# Designing a nanobody against TIM50

Target, mitochondrial import inner membrane translocase subunit TIM50 from Ochrophyta: MDECLIHSQFFGGKEYRQLESRPDLLTSTSSSPSSPSEEKRVDHFDLELPDGDVVRVNKRPGLDAFLKSVSSQFEVHVFTAAMSVYASPVLDVLDPSGSMFSQRYYREMCVYDESLNVYVKDLANLDLGHPMGRVVLVDNNPMSFLSQPSNGILVSNFYDDPEDATLGAVEGVLERIEGEEDVRGTLDNMFGLRDALRDVRENGPRR

Starting nanobody, numbered sequentially along the chain: QVQLVESGGGLVQPGRSLRLSCAASGYIALIANMAWYRQAPGKQRELVASILSDDIIRYADSVKGRFTISRDNGKNTVYLQMNSLKPEDTAVYYCNVGNGEYWGQGTQVTVSS

Backbone model:
Amino acid sequence: MDECLIHSQFFGGKEYRQLESRPDLLTSTSSSPSSPSEEKRVDHFDLELPDGDVVRVNKRPGLDAFLKSVSSQFEVHVFTAAMSVYASPVLDVLDPSGSMFSQRYYREMCVYDESLNVYVKDLANLDLGHPMGRVVLVDNNPMSFLSQPSNGILVSNFYDDPEDATLGAVEGVLERIEGEEDVRGTLDNMFGLRDALRDVRENGPRR
Amino acid sequence: QVQLVESGGGLVQPGRSLRLSCAASGYIALIANMAWYRQAPGKQRELVASILSDDIIRYADSVKGRFTISRDNGKNTVYLQMNSLKPEDTAVYYCNVGNGEYWGQGTQVTVSS
């Protein structure tokens, strides 16, 4: 969710440390000012959380059309390492009818890897009702794929770039693999996550 | 279809630097693993560097510490900064997307006194 489909900016309050605890090199603290660069901005909304914090949510370019398209062709679930107190209200704005997301999985459904200090999105912990060769996880954090590296579509981090074309690229990959009985071979060829993440487990995230 | 265009090659003296660019077209190039390979005369094509994310980068041992791969997020361009060039770096350098699925035409790098 965060830095994959949206990017959130908090205006004071408790949830700001949640965003800072991610290995997020590009905190978008400058995306609010009235400057000469304001002629192009991504679609966004502001949200008041139950604790009174206000958050600005930037939407990755094409997000609404993307969600409508993929939910009409696939069984779509949300799997986020975010806490439900923040993520649930955001997802309600993205899917106001509740018809696009089949299930919403939050931080408690992630597996914490203590040796690497990361949250893993272990797809085997979900009751998806499909063979693993027919399941795809779209995520910006390579560590999310540690349990099933061959089921992943890896995307770049999103913050506020109105020229970001990533969701169109994801649709292109999904169209290419949609007819395959087992997607894992093709996805592993495209992204190489199996070898890359084996190296991370053996030697750490860098070097 | 994905098309890849390398540029920035040339003839340089040992110890100098070059920066290669790979401009990619097509949707897969935005998100797939991108890499630089090289092929010296009479040798097999070998991996030089690959980038999957800013945090998952791989280098051949022969170039580690001298070469840097990078790419622009949200854009279809990959770079190879080559410092402290040696005669053994002489090769045709190829951009690659999708672990061998798509290749550029190559750009010649010649390191000679």

All structures and binding outcomes here are computed predictions, not experimental measurements.

## 1. I31→V/D54→E

Q: How does the starting nanobody fare with I31→V in CDR1 and D54→E in CDR2?

A: It ranks better, and this mutant becomes the parent sequence. Binder I31 lay against target A169, V170 and F191, while the smaller valine touches only F191. The longer E54 keeps a backbone hydrogen bond to target R206 and adds hydrogen bonds to N157 and Y159. That extra reach may help, but the two effects cannot be separated.

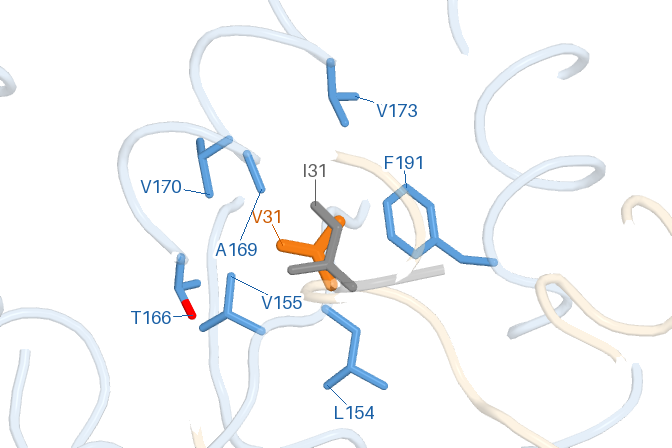
I31→V near target A169, V170 and F191, with the old side chain gray, the new one orange and target residues blue. Each close-up shows one of several predicted models, with close polar atoms joined by dashes; the description keeps to bonds found in a majority of the models.

## 2. L30→Q

Q: What does L30→Q do in CDR1?

A: The modelled interface deteriorates, so the parent sequence stays. Glutamine rests on target A165 and A169 just as leucine did, but its polar amide probably suits these small nonpolar residues less well.

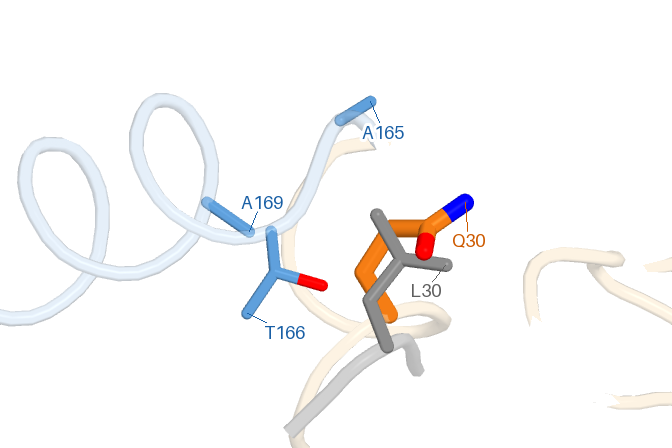
L30→Q beside target A165, T166 and A169.

## 3. V31→M/R58→T

Q: What follows from combining V31→M in CDR1 with R58→T in CDR2?

A: The mutant is a far poorer predicted binder and is dropped. No reliable binding arrangement emerges. In the parent sequence, V31 touches target F191, while R58 forms a salt bridge with target D199, hydrogen-bonds to the G204 and P205 backbone and leans on R207. Either the longer methionine or the loss of arginine could be responsible.

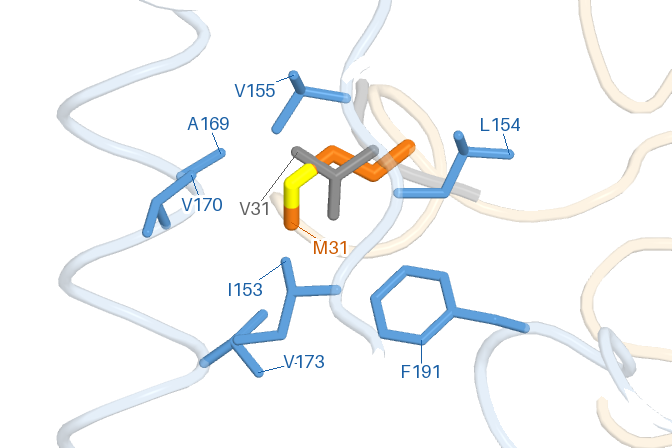
V31→M among target L154, V170 and F191.

## 4. D55→V/R58→Y

Q: How does the CDR2 pair D55→V/R58→Y compare?

A: It ranks far worse and is discarded. The substitutions remove the charges behind two salt bridges, binder D55 to target R206 and binder R58 to target D199. The mutant's placement is too uncertain to show which change matters more.

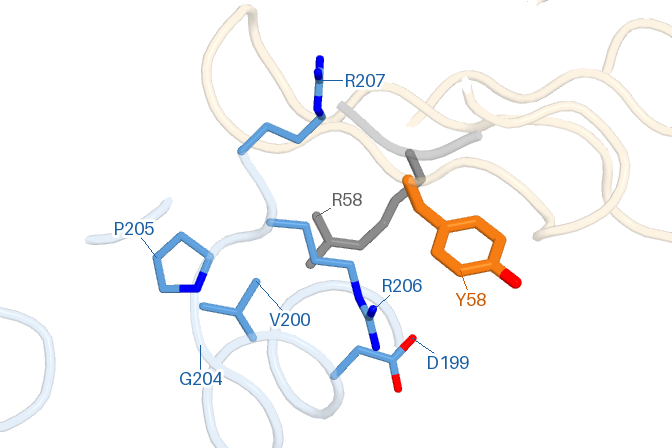
R58→Y near target D199, R206 and R207.

## 5. N33→L

Q: What happens when CDR1 takes N33→L?

A: The modelled interface improves greatly, making this the new parent sequence. Asparagine hydrogen-bonded to the backbone of target F191. Leucine bonds there through its own backbone and lays its side chain on G192 and A196, a patch that seems to suit a nonpolar group.

The nanobody also shifts. Its L30 reaches target I153 and F191, and its V31 forms a backbone hydrogen bond with strand residue L154, while its Y27 leaves A169 and G172.

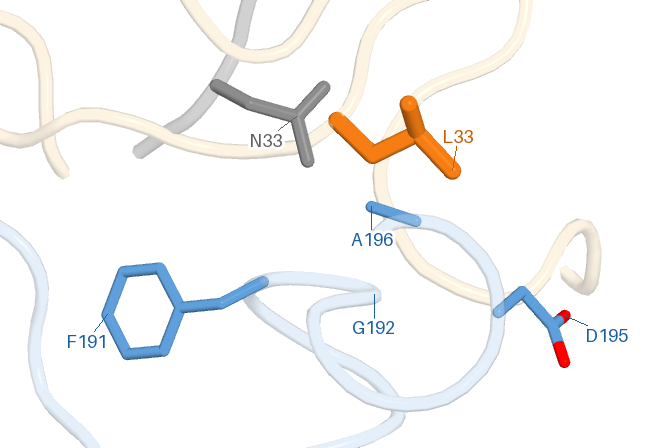
N33→L beside target F191, G192 and A196.

## 6. D55→I

Q: What is the effect of D55→I in CDR2?

A: This substitution is predicted to destabilize the complex greatly and is not kept. Aspartate's salt bridge with target R206 gives way to an isoleucine contact with P142. The nanobody moves, separating its L30 from target I153 and F191 and breaking its V31 backbone bond with L154. The nonpolar side chain may favor a position that seats CDR1 poorly.

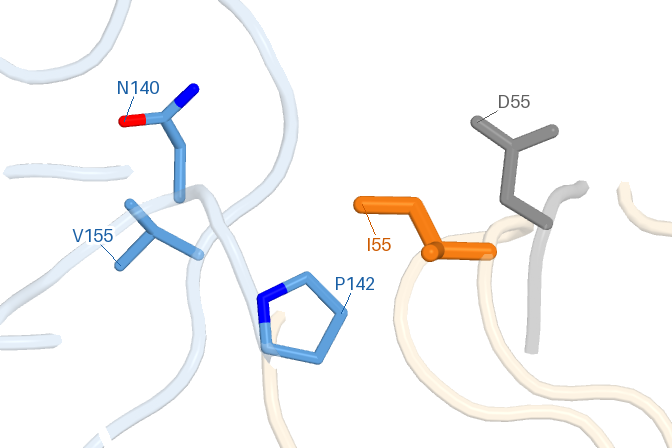
D55→I near target N140, P142 and V155, with the old binder laid onto the new pose.

## 7. L30→N/G98→F

Q: How does L30→N in CDR1 fare alongside G98→F in CDR3?

A: The mutant is predicted to bind far worse, leaving the parent sequence in place. Binder L30 nestled among target I153, A169, V170 and F191, whereas asparagine hydrogen-bonds to S156 and touches T166. Phenylalanine presses on target M190 and F191, which glycine only grazed. The binder shifts and V31 loses target L154. Lost nonpolar packing and added bulk are both plausible causes.

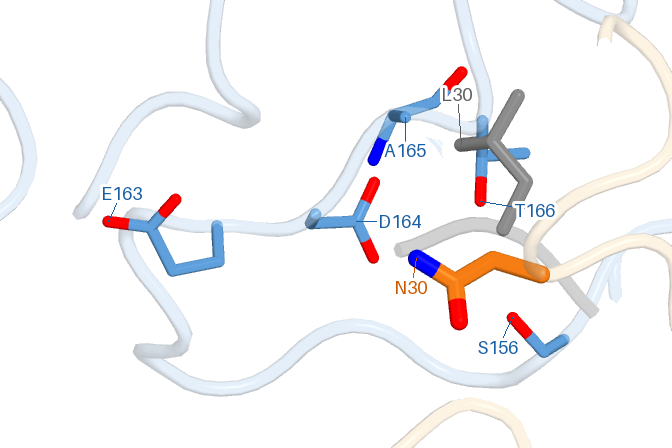
L30→N near target S156 and T166, with the old binder laid onto the new pose.

## 8. I57→L

Q: What comes of I57→L in CDR2?

A: It ranks worse and is set aside. Both residues make backbone hydrogen bonds with target P205 and R207. Elsewhere, some contacts appear and others vanish, including that of binder I56 with target M143. These changes offer no clear explanation.

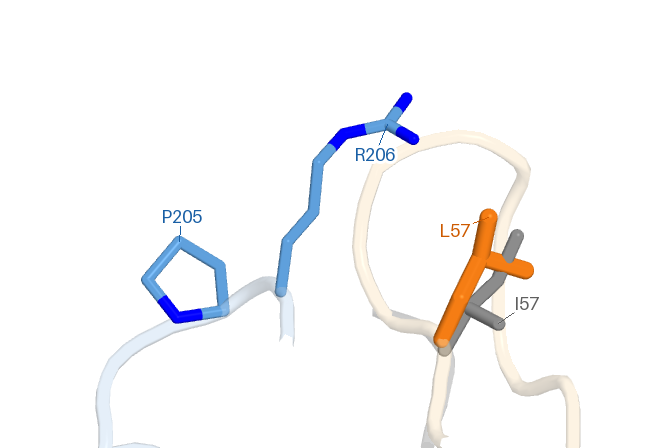
I57→L beside target P205 and R206.

## 9. Y27→T

Q: How does the complex respond to Y27→T in CDR1?

A: The modelled interface deteriorates, and tyrosine is retained. Binder Y27 rests on target M190 and hydrogen-bonds to its backbone. Threonine hardly reaches that residue, so it is probably too short to do either job.

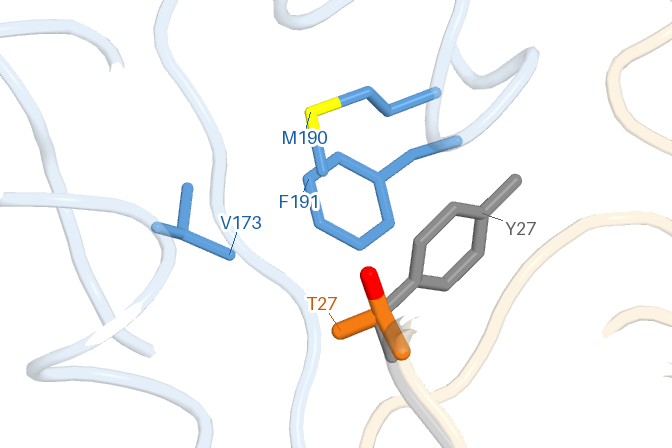
Y27→T near target V173, M190 and F191.

## 10. R58→Y

Q: What does R58→Y do alone in CDR2?

A: Predicted binding is about unchanged, and the parent sequence stands. Arginine's salt bridge with target D199 disappears, and tyrosine only brushes D199 and R206. Binder D55 also trades its salt bridge with target R206 for a backbone hydrogen bond. Neither charge pair appears essential here.

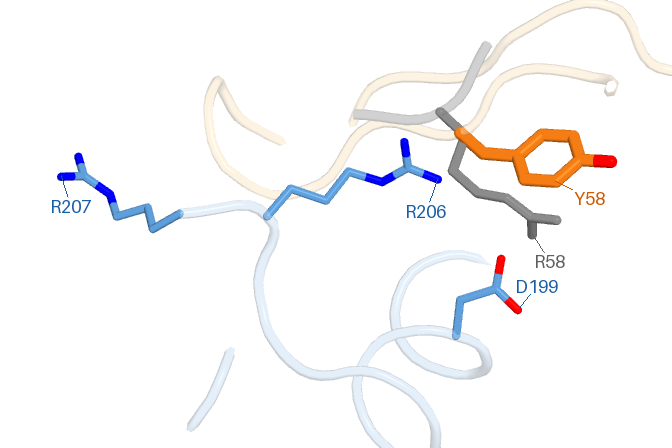
R58→Y beside target D199, R206 and R207.

## 11. I56→Q

Q: Where does I56→Q in CDR2 leave the design?

A: It yields a far poorer predicted binder, which is rejected. Isoleucine sat against target P142, M143 and V200, but with glutamine the nanobody has no dependable placement. This nonpolar patch probably accommodates an amide badly.

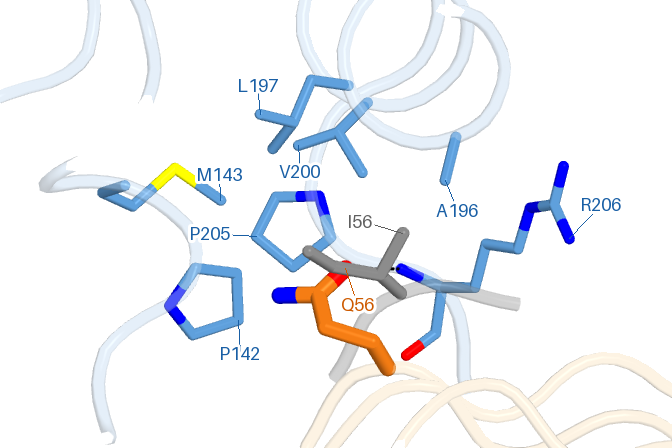
I56→Q among target P142, M143 and V200.

## 12. Y27→R/R58→Y

Q: What results from joining Y27→R in CDR1 to R58→Y in CDR2?

A: The mutant ranks worse and is not adopted. Position 27 leaves target M190, with arginine contacting G168 and A169 and forming a salt bridge with E175. Binder Y58 finds no lasting partner in place of target D199. The nanobody shifts, and V31 loses its backbone bond with target L154. Since R58→Y alone was neutral, Y27→R is the likelier cause.

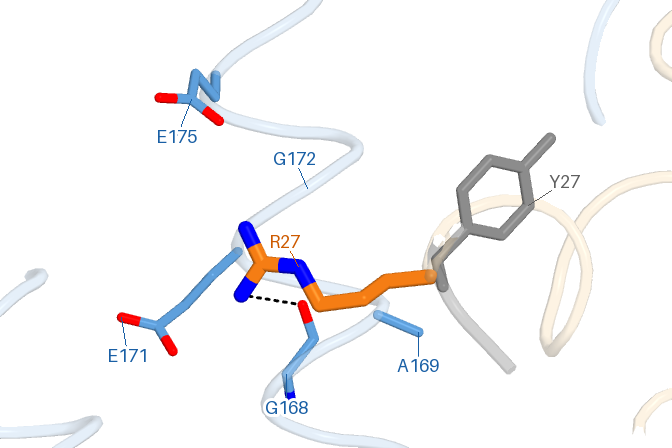
Y27→R near target G168, A169 and E175, with the old binder laid onto the new pose.

## 13. L30→I/V31→I

Q: How do the neighboring CDR1 substitutions L30→I/V31→I perform?

A: Together they are predicted to destabilize the complex, so neither is kept. Position 30 retains target A169 but loses I153, V170 and F191. Position 31 leaves target L154, V155 and S156 for A169, V173 and F191. As the nanobody moves, its L33 also loses the backbone bond with target F191. Both new residues are nonpolar, which suggests that shape matters too.

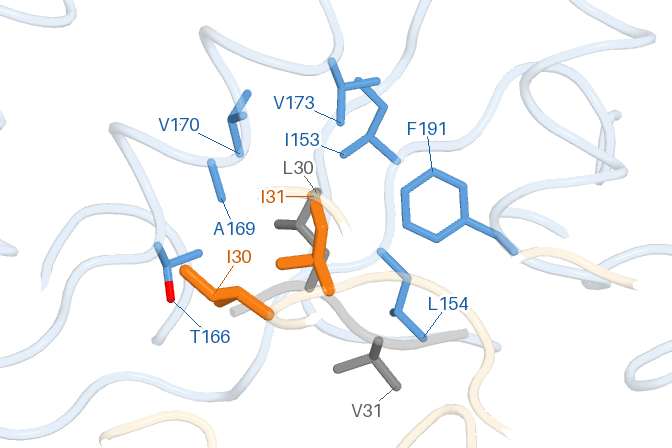
L30→I/V31→I among target L154, A169, V173 and F191.

## 14. S53→T

Q: What difference does S53→T make in CDR2?

A: The mutant is a better predicted binder and becomes the parent sequence. Serine scarcely touched target P142, while threonine sits against it, probably through its extra methyl group. The gain comes even though binder D55 loses its salt bridge with target R206 and binder I56 loses contact with V200.

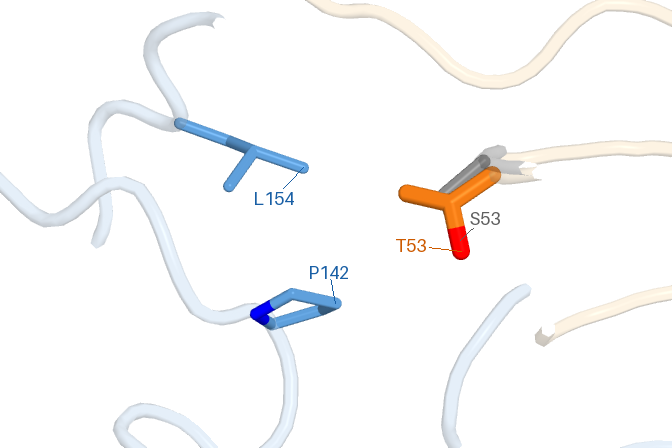
S53→T beside target P142 and L154.

## 15. L33→I/T53→S

Q: What happens with L33→I in CDR1 and T53→S in CDR2?

A: The modelled interface deteriorates sharply, and the parent sequence remains. Isoleucine keeps the backbone bond with target F191 and the contact with G192, but it misses A196, which binder L52 also loses. Serine again only skims target P142. Restoring serine undoes just the previous gain, so isoleucine's different branching probably adds a cost of its own.

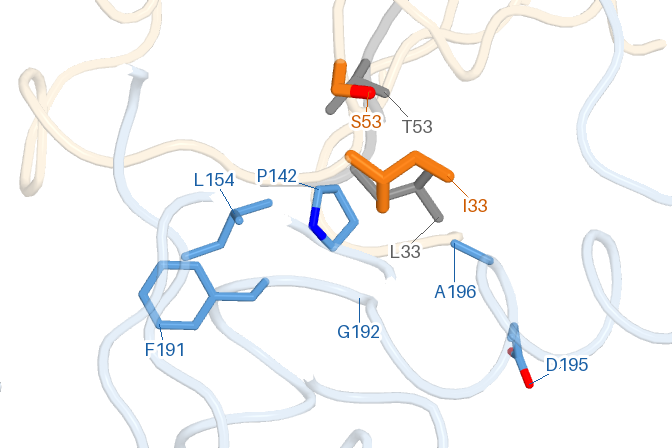
L33→I/T53→S near target P142, F191, G192 and A196.

## 16. L52→M

Q: How does L52→M in CDR2 turn out?

A: It is predicted to bind far worse and is not carried forward. Methionine touches the same target residues as leucine: L154, L193 and A196. However, binder V31 loses its backbone bond with target L154 and its packing against L154 and S156. The longer side chain may disturb the seating of CDR1.

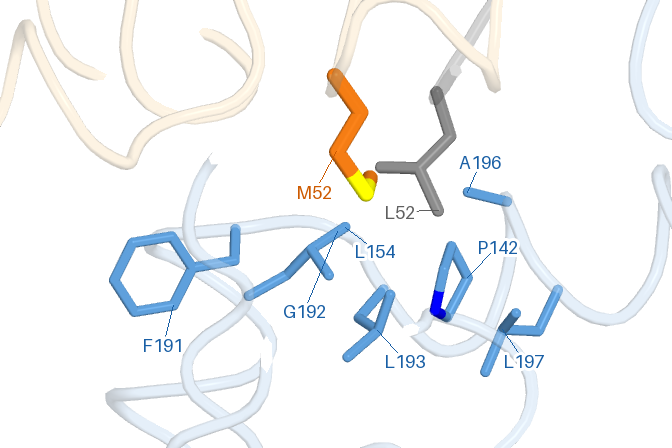
L52→M among target L154, L193 and A196.

## 17. D55→V

Q: What does D55→V do by itself in CDR2?

A: The mutant ranks far worse, so aspartate stays. Binder D55 now only grazes target P205 and R206, whereas valine settles on P142. The nanobody shifts, its L30 leaves target V170 and F191, and its V31 backbone bond with L154 breaks. This echoes D55→I, but with no salt bridge to lose, pointing to the branched nonpolar side chain as the likely problem.

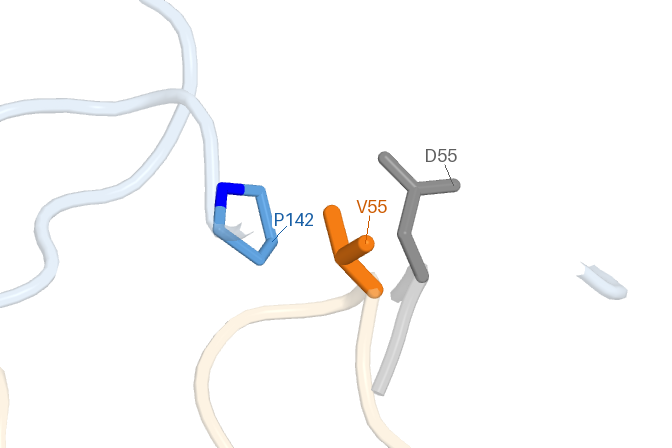
D55→V beside target P142, with the old binder laid onto the new pose.

## What the predictions favor

The best design is mutant 14, which carries I31→V, N33→L, S53→T and D54→E. It is predicted to bind far better than the starting nanobody, with a confidently modelled interface.

Final sequence: QVQLVESGGGLVQPGRSLRLSCAASGYIALVALMAWYRQAPGKQRELVASILTEDIIRYADSVKGRFTISRDNGKNTVYLQMNSLKPEDTAVYYCNVGNGEYWGQGTQVTVSS

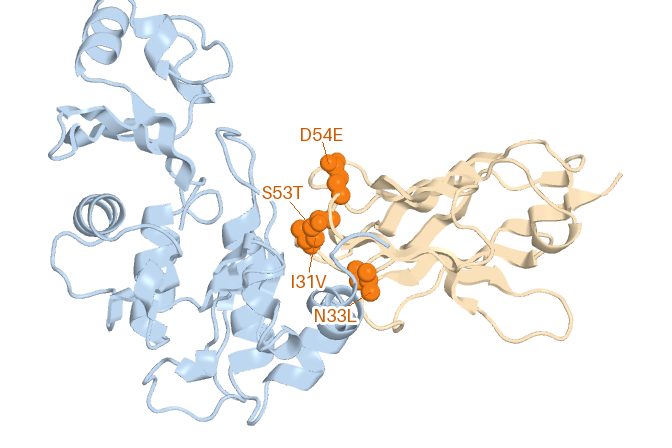
The final complex, with the target pale blue, the binder pale orange and side chains that differ from the start shown as orange spheres.

In CDR1, the predictions favor closely fitted nonpolar side chains. Binder L30 sits among target I153, A169, V170 and F191, and binder L33 covers G192 and A196. Backbone hydrogen bonds join binder V31 to target L154 and binder L33 to target F191. Tyrosine at binder position 27 outperforms threonine.

In CDR2, they favor L52 against target L154, L193 and A196, T53 against P142, and I56 against P142 and M143. Binder E54 and I57 make backbone hydrogen bonds along the target's P205–R207 stretch, and N99 in CDR3 bonds to target N189. Binder R58 pairs with target D199, though tyrosine does about as well.

The changes to avoid are polar amides at binder positions 30 and 56, branched nonpolar residues at 55, and even the conservative swaps L52→M, I57→L and probably L33→I. Above all, the predictions favor keeping CDR1 seated along the target strand at L154, a contact that many of the poorer mutants lose.